Student: What surface of the bacterial heat shock protein HspQ does this nanobody cover? I number both chains sequentially, without an antibody scheme.

Target: MSKTSFAKFGIGQVIRHRVYEFRGVVFDVDPEFADCSGTHDAILVELRSRRDQPFYYLFAENDQNPYIAYVSEQNLMPDPTDEPVSHPQLDHLFARDENGGYRWRNVMIN

Starting binder: QVQLVESGGGLVQPGRSLRLSCAASGYTGIIALAAWYRQAPGKQRELVASITRSGIIVYADSVKGRFTISRDNGKNTVYLQMNSLKPEDTAVYYCNVNGDSYWGQGTQVTVSS

Predicted structure:
């Protein structure tokens, strides 16, 4: 029996990893772990969490190599600082909103 | 290592169309974000269009309404349909997946009378 989980975090929200304390911006979400064959040079996939929860695609801050992270909901929390996030893809694709989050530039739906 | 191959460029007259393809041959992982960029001589590389896994799309203002990005999940292929081409669309077009630092050779699009 499969479960449908509520996603706690939304597109454009600034979040923090509970264990490693890096920050990122959510740009997409799966309601449960998507089947994938593993790693890509530009994306880090969390592999050891329960699969029946939301997993988030993040533009993740890093001093050396900004990256995309795929992280379970259980390992994320809201970023209390609401400071701007530094990520090259974020600069191209998102704008800051009035609440300290981010919105996609010129979103087309459908 | 993933290698991206852009194709579909060419020399066309203004008002015509081209369809670009980006194939990630042999790739079996997640494409979380796919994007097309372009670079004209003497200019910085700029975003043209992007698409997420769930289908969220962003276009540069200069191409909105004329270009369409799409992806074929079954083939790990990303497309850019370019309609109503203008001389200012002349550039080398590059695709990028997951923000990878690797940039291929791209495909040349030239729009000229």
């Amino acid at each position: 029996m499969s479960k449908t989980s509520f996603a706690k975090f939304g597109i454009g929200q600034v979040i923090r990893h509970r264990v490693y304390e890096f920050r990122g911006v959510v740009f997409d979400v799966d309601p449960e772990f998507a089947d994938c064959s593993g790693t890509h040079d530009a994306i880090l996939v969390e592999l050891r969490s329960r699969r029946d929860q939301p997993f988030y695609y993040l533009f993740a801050e890093n001093d050396q190599n900004p990256y995309i992270a795929y992280v379970s909901e259980q390992n994320l929390m809201p970023d209390p600082t609401d400071e701007p996030v530094s990520h090259p893809q974020l600069d191209h694709l998102f704008a800051r909103d009035e609440n300290g989050g981010y919105r996609w530039r010129n979103v087309m739906i459908n | 290592q993933v290698q991206l191959v852009e194709s579909g460029g060419g020399l066309v007259q203004p008002g015509r169309s081209l369809r670009l393809s980006c194939a990630a041959s042999g790739y079996t992982g997640i494409i979380a974000l796919a994007a097309w960029y372009r670079q004209a001589p003497g200019k910085q590389r700029e975003l043209v269009a992007s698409i997420t896994r769930s289908g969220i799309i962003v276009y540069a203002d200069s191409v909105k309404g004329r270009f369409t990005i799409s992806r074929d999940n079954g083939k790990n292929t990303v497309y850019l349909q370019m309609n109503s081409l203008k001389p200012e669309d002349t550039a080398v077009y590059y695709c990028n997946v997951n923000g990878d630092s690797y940039w291929g050779q791209g495909t040349q699009v030239t729009v000229s009378s």

Tutor: It covers a hydrophobic patch of target F27, Y57, F59, L93 and W104, bordered by acidic D28 and D30, the loop around H40, and the tail around M108. Every structure and binding effect here is computed, not measured.

Student: Take Y27T/G29D/L33K/I56L. Binder Y27 rests on target H40, G29 has no steady partner, L33 touches target F59 and L93, and I56 touches target I11 and W104. These substitutions would impair recognition. True?

Tutor: True, predicted recognition is severely impaired, and no reliable pose emerges. Burying lysine in the hydrophobic patch is a plausible cause, though the substitutions come together. The starting binder stays.

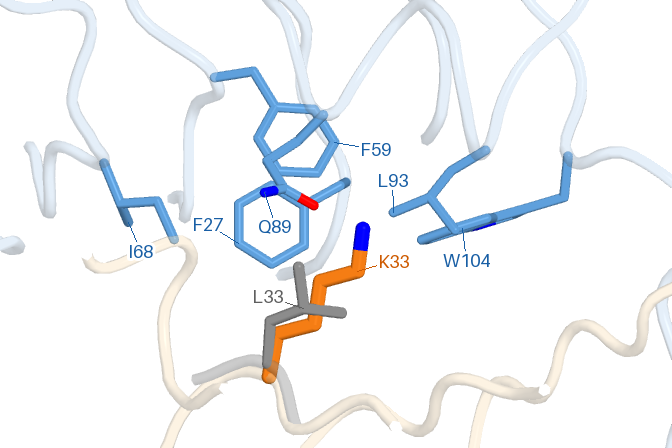
L33K overlaid on the earlier pose near target F59 and L93, with the old side chain gray, the new one orange and target residues blue. The close-ups each come from a single predicted structure, whose polar contacts are dashed; the discussion ignores those that don't recur across predictions.

Student: Binder I30 lies against target C36, Y57 and Y70, while N96 grazes target Q89. What happens to affinity with I30L/N96S?

Tutor: Predicted affinity holds about steady, so neither is kept. L30 retains target C36 and Y57, and S96 has no lasting contact. Leucine probably supplies similar hydrophobic bulk.

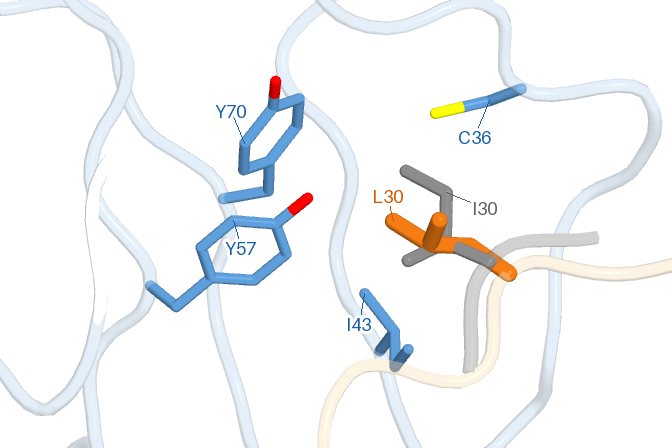
I30L beside target C36, Y57 and Y70.

Student: Binder R53 forms a salt bridge with target D30 and hydrogen bonds with D28 and Y57. Should I30V/R53I, which also changes that C36 contact, go into affinity maturation?

Tutor: No; it seems to undermine predicted binding. V30 only brushes target T39 and I43, while I53 still touches target Y57 but loses the polar bonds. Both lost charge pairing and reduced bulk may contribute.

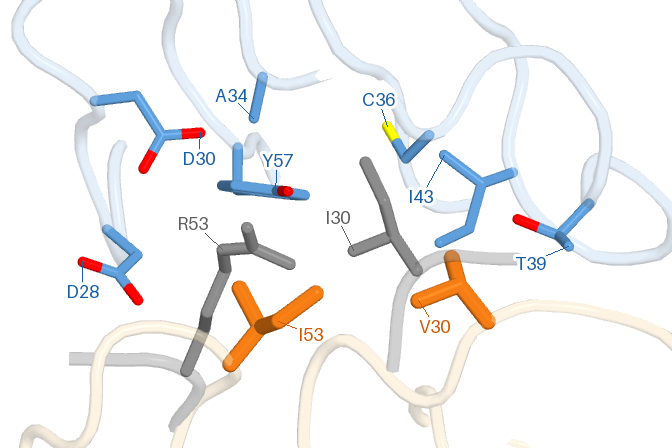
I30V/R53I near target D30, T39, I43 and Y57.

Student: I30S/R53Y replaces the same binder residues, facing target C36 and D30. It would impair recognition. True?

Tutor: True, and heavily, with the prediction finding no dependable pose. Serine offers little hydrophobic surface and tyrosine has no positive charge, so both contacts probably suffer.

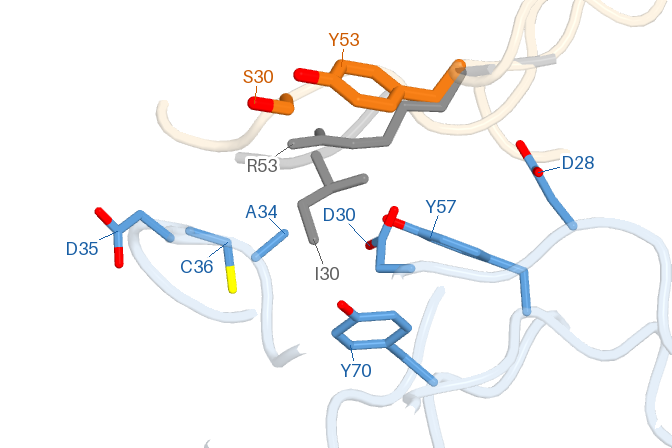
I30S/R53Y overlaid on the earlier pose near target D30, C36 and Y57.

Student: Binder S54 hydrogen bonds to target D28 through side chain and backbone. What happens to affinity if S54Y accompanies I30M, beside target C36?

Tutor: Predicted affinity falls sharply, and the binder's placement becomes uncertain. Tyrosine may fit poorly beside target D28, but methionine could also be responsible.

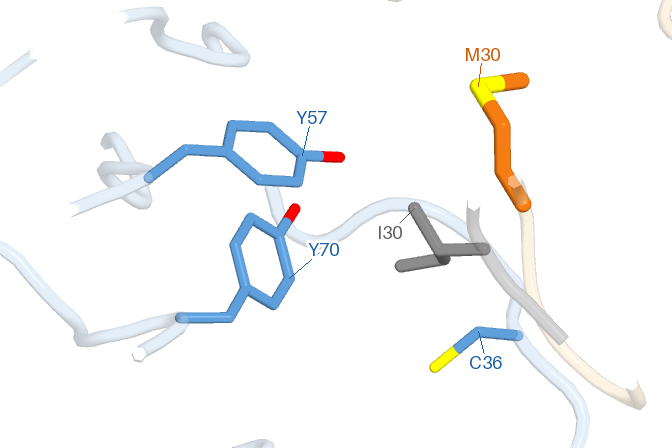
I30M overlaid on the earlier pose beside target C36, Y57 and Y70.

Student: Should G29A/L33F/N98G/S101Q go into maturation? Binder L33 contacts target F59 and L93, N98 skims target H40, A42, I43 and I68, and G29 and S101 lack steady partners.

Tutor: Yes; it seems to boost predicted binding and becomes the best design so far. F33 extends its packing to target F27, I68 and Q89. The backbones of binder A32, F33 and G98 bond to target D41, which Q101 grazes, and A29 bonds to the backbone of target T39. The ring probably fills the patch better while glycine admits the target loop, though neither effect is isolated.

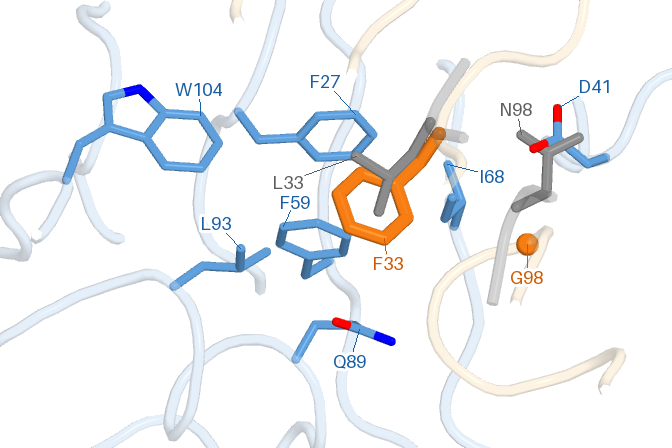
L33F/N98G with target F27, D41, F59, I68 and L93.

Student: On that new background, binder S54 bonds to target D28 and I56 lies on target W104. S54H/I56N would impair recognition. True?

Tutor: Not true; predicted recognition stays about steady, and the pair is left out. H54 keeps the backbone bond to target D28 and adds bonds to D30 and the V29 backbone. N56 still meets target W104. So position 54 can apparently hold a polar ring, and 56 need not be hydrophobic.

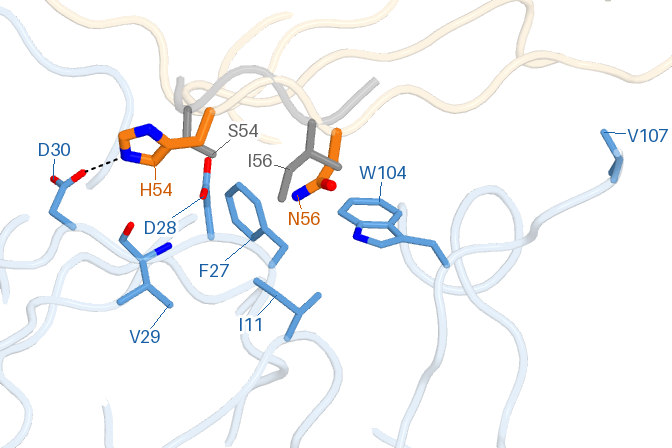
S54H/I56N near target D28, V29, D30 and W104.

Student: Binder T52 touches target F27 and bonds to D28, while I57 pairs backbones with target M108 and touches N110. What does T52D/I57V do to affinity?

Tutor: Predicted affinity drops steeply, leaving no trustworthy pose. Aspartate would face acidic target D28, so repulsion is a likelier explanation than the conservative valine.

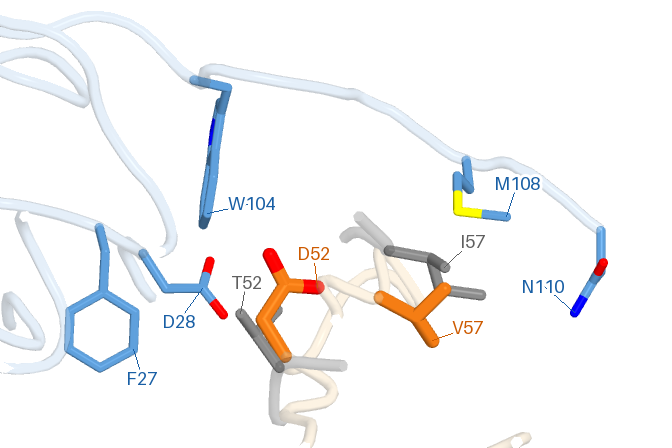
T52D/I57V overlaid on the earlier pose near target F27, D28 and M108.

Student: Should Y27W/A29V/I57N/G99E go forward? Binder Y27 and A29 rest on the target's T39–D41 loop, I57 pairs with target M108, and G99's backbone bonds to target Q89.

Tutor: No; modelled binding weakens. W27 loses steady contact, V29 only grazes target S37, and E99 touches target A42. N57 keeps its backbone pairing, but binder A32 and F33 lose their bonds to target D41. The larger side chains may unseat that loop.

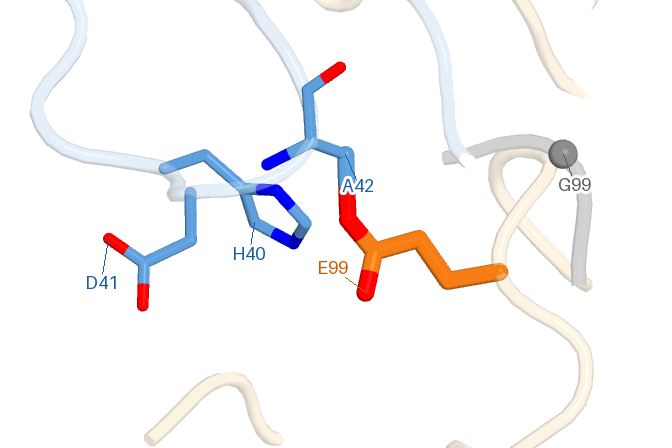
G99E near target H40, D41 and A42, with the old binder overlaid on the new pose.

Student: Binder Y59 lies against target M108, and D100 against target P88. Y59F/D100W would impair recognition. True?

Tutor: Not true; predicted recognition improves, making this the best design so far. W100 spreads across target P88, Q89 and H92. Binder F59 keeps target M108 and gains a backbone bond to N106, while G99's bond moves to target H87. Tryptophan's broad face probably suits the proline and histidine rings, though F59 may share the credit.

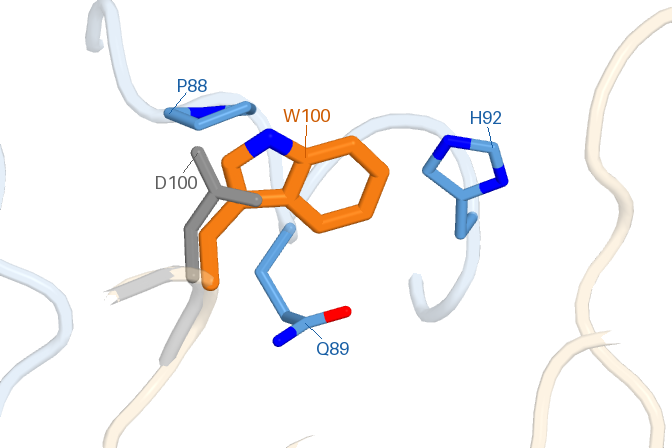
D100W beside target P88, Q89 and H92.

Student: Binder F33 sits among target F27, F59, Q89 and L93, and G55 brushes the target's tail. What happens to affinity with F33E/G55D?

Tutor: Predicted affinity plunges, with no convincing pose. Glutamate would bury a charge among hydrophobic residues, and aspartate adds another near target D28. Either could be costly.

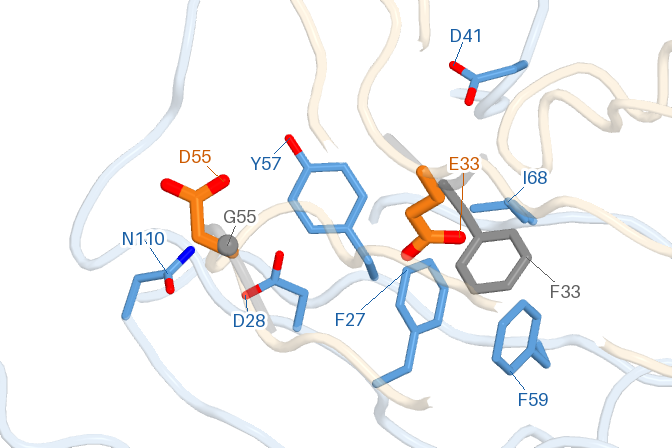
F33E/G55D overlaid on the earlier pose near target F27, D28, F59 and N110.

Student: Should F33S/S50R go into maturation? It changes the same binder ring, plus S50, which lightly contacts target L93.

Tutor: No; predicted binding suffers badly and the pose is unresolved. Serine would probably leave a cavity, while arginine brings bulk and charge to the hydrophobic patch.

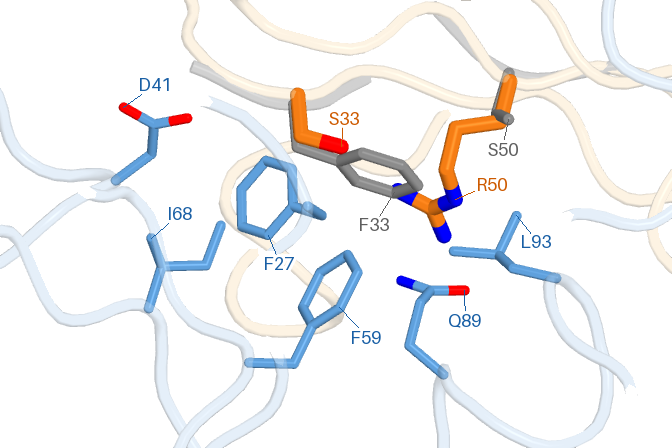
F33S/S50R overlaid on the earlier pose near target F27, F59 and L93.

Student: Binder T52 contacts target F27 and W104 and bonds to D28, while G98 skims target D41 and I68. T52L/G98K would impair recognition. True?

Tutor: True, predicted recognition is greatly impaired. L52 keeps the aromatic contacts but cannot bond to target D28, and binder S54 loses its side-chain bond there too. K98 merely grazes target D41, forming no salt bridge. Both sites may prefer smaller residues.

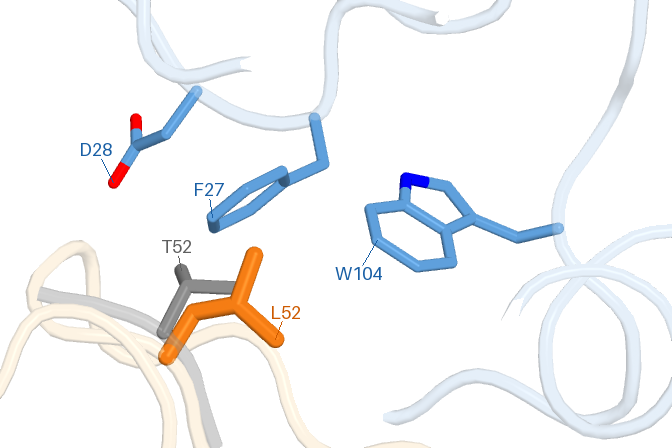
T52L beside target F27, D28 and W104.

Student: What happens to affinity with A32E/N96K/G98K/W100L? Binder A32 touches target Y57 and bonds to D41, N96 bonds to target Q89, G98 skims target D41, and W100 covers target P88, Q89 and H92.

Tutor: Predicted affinity falls a long way, and no pose is credible. Glutamate could crowd and repel target D41, and leucine offers less surface than tryptophan, but the blame cannot be apportioned.

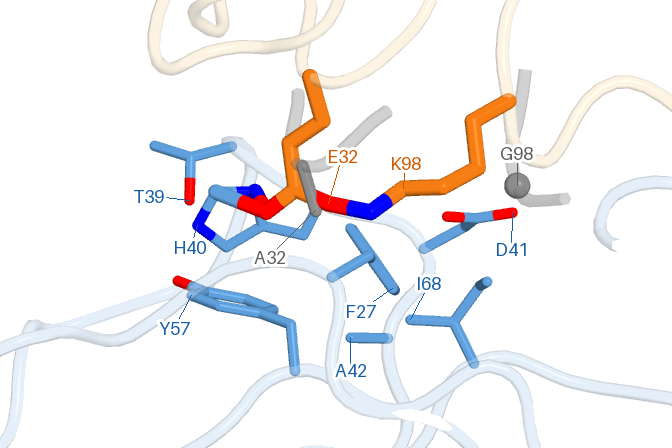
A32E/G98K near target F27, D41, Y57 and I68.

Student: Should F33L/F59Y/G98N/W100D go forward? It restores starting residues where the binder meets the target's hydrophobic patch, M108, D41 and P88, respectively.

Tutor: No; it seems to undermine computed binding. L33 loses target Q89 and D41, Y59 loses target N106, N98 leans on target I43, and D100 just brushes target A42. This supports the replaced residues as a group.

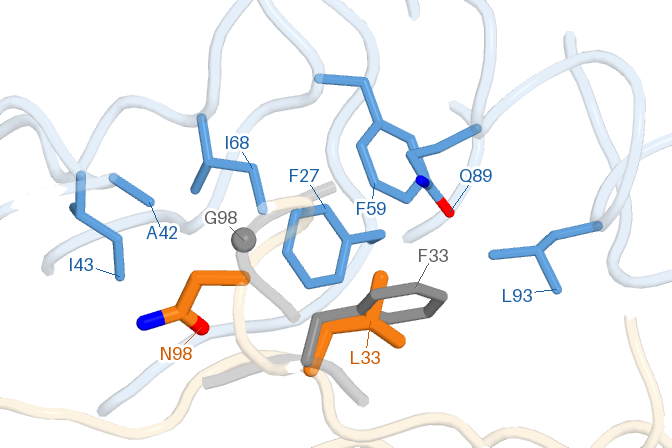
F33L/G98N near target F27, I43, F59 and L93.

Student: Binder G98 lies near target D41, and G99's backbone bonds to target H87. G98D/G99D would impair recognition. True?

Tutor: True, predicted recognition is impaired. D98 and D99 touch target I43 and A42, while binder Y27 and A32 lose their hold on the D41 loop. Since lysine and asparagine at 98 also appear in weaker designs, lack of room or flexibility may matter alongside charge.

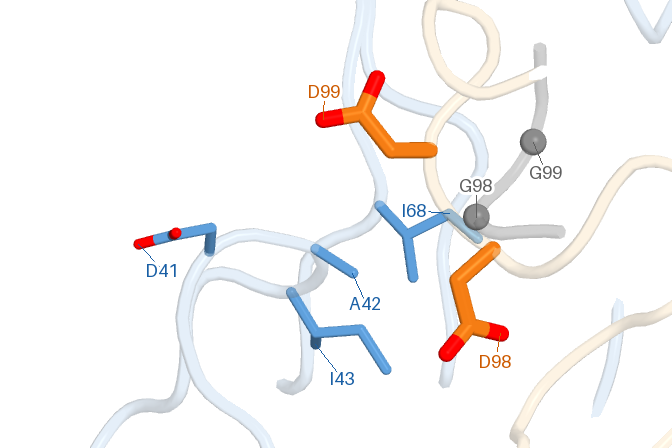
G98D/G99D near target D41, A42 and I43, with the old binder overlaid on the new pose.

Student: Binder R53 pairs with target D30 and bonds to Y57, and I56 rests on target W104. What happens to affinity with R53K/I56R?

Tutor: Predicted affinity rises, and both are kept. K53 preserves the salt bridge and packing on target Y57, without the hydrogen bond. R56 lies along target W104 and V107, perhaps suiting the aromatic face and acidic surroundings. Some distant contacts form and others disappear, so the cause remains uncertain.

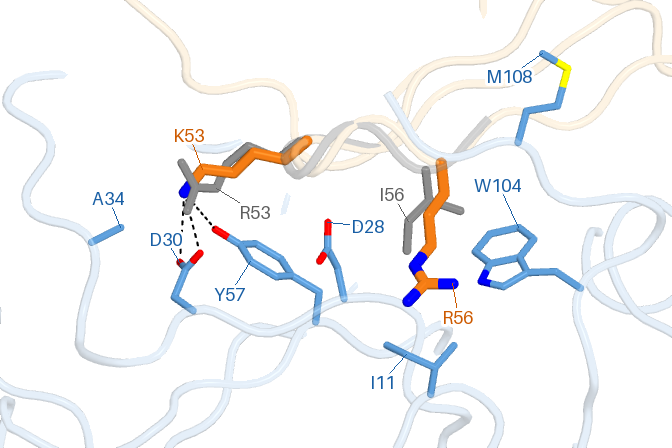
R53K/I56R near target D30, Y57 and W104.

Student: Which design is best overall?

Tutor: That one, carrying G29A/L33F/R53K/I56R/Y59F/N98G/D100W/S101Q. It has a confidently modelled interface and far better predicted binding than the start.

Final binder: QVQLVESGGGLVQPGRSLRLSCAASGYTAIIAFAAWYRQAPGKQRELVASITKSGRIVFADSVKGRFTISRDNGKNTVYLQMNSLKPEDTAVYYCNVGGWQYWGQGTQVTVSS

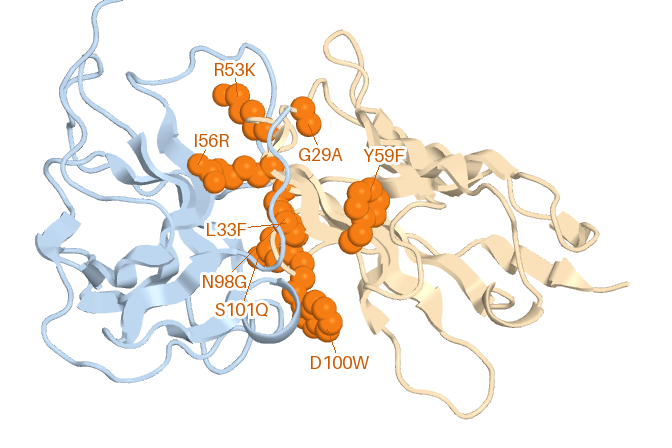
The final complex, with the target pale blue, the binder pale orange and side chains that differ from the start as orange spheres.

Student: What does this target want from a binder?

Tutor: The predictions favor phenylalanine at binder position 33, against target F27, F59 and L93, and tryptophan at 100, across target P88, Q89 and H92. They favor a positive charge at 53 for target D30, threonine at 52 and a hydrogen-bonding residue at 54 near target D28, and isoleucine or leucine at 30 against target C36. Arginine at 56 accompanies a gain, while the backbone at 57 pairs with target M108. Small residues at 29, 32, 98 and 99 seem to leave room for the target's D41 loop.

They argue against charged or small polar residues at 33, losing the charge at 53, acids beside target D28 or D41, and replacing the CDR3 glycines. Because substitutions come in groups, each individual preference remains an inference.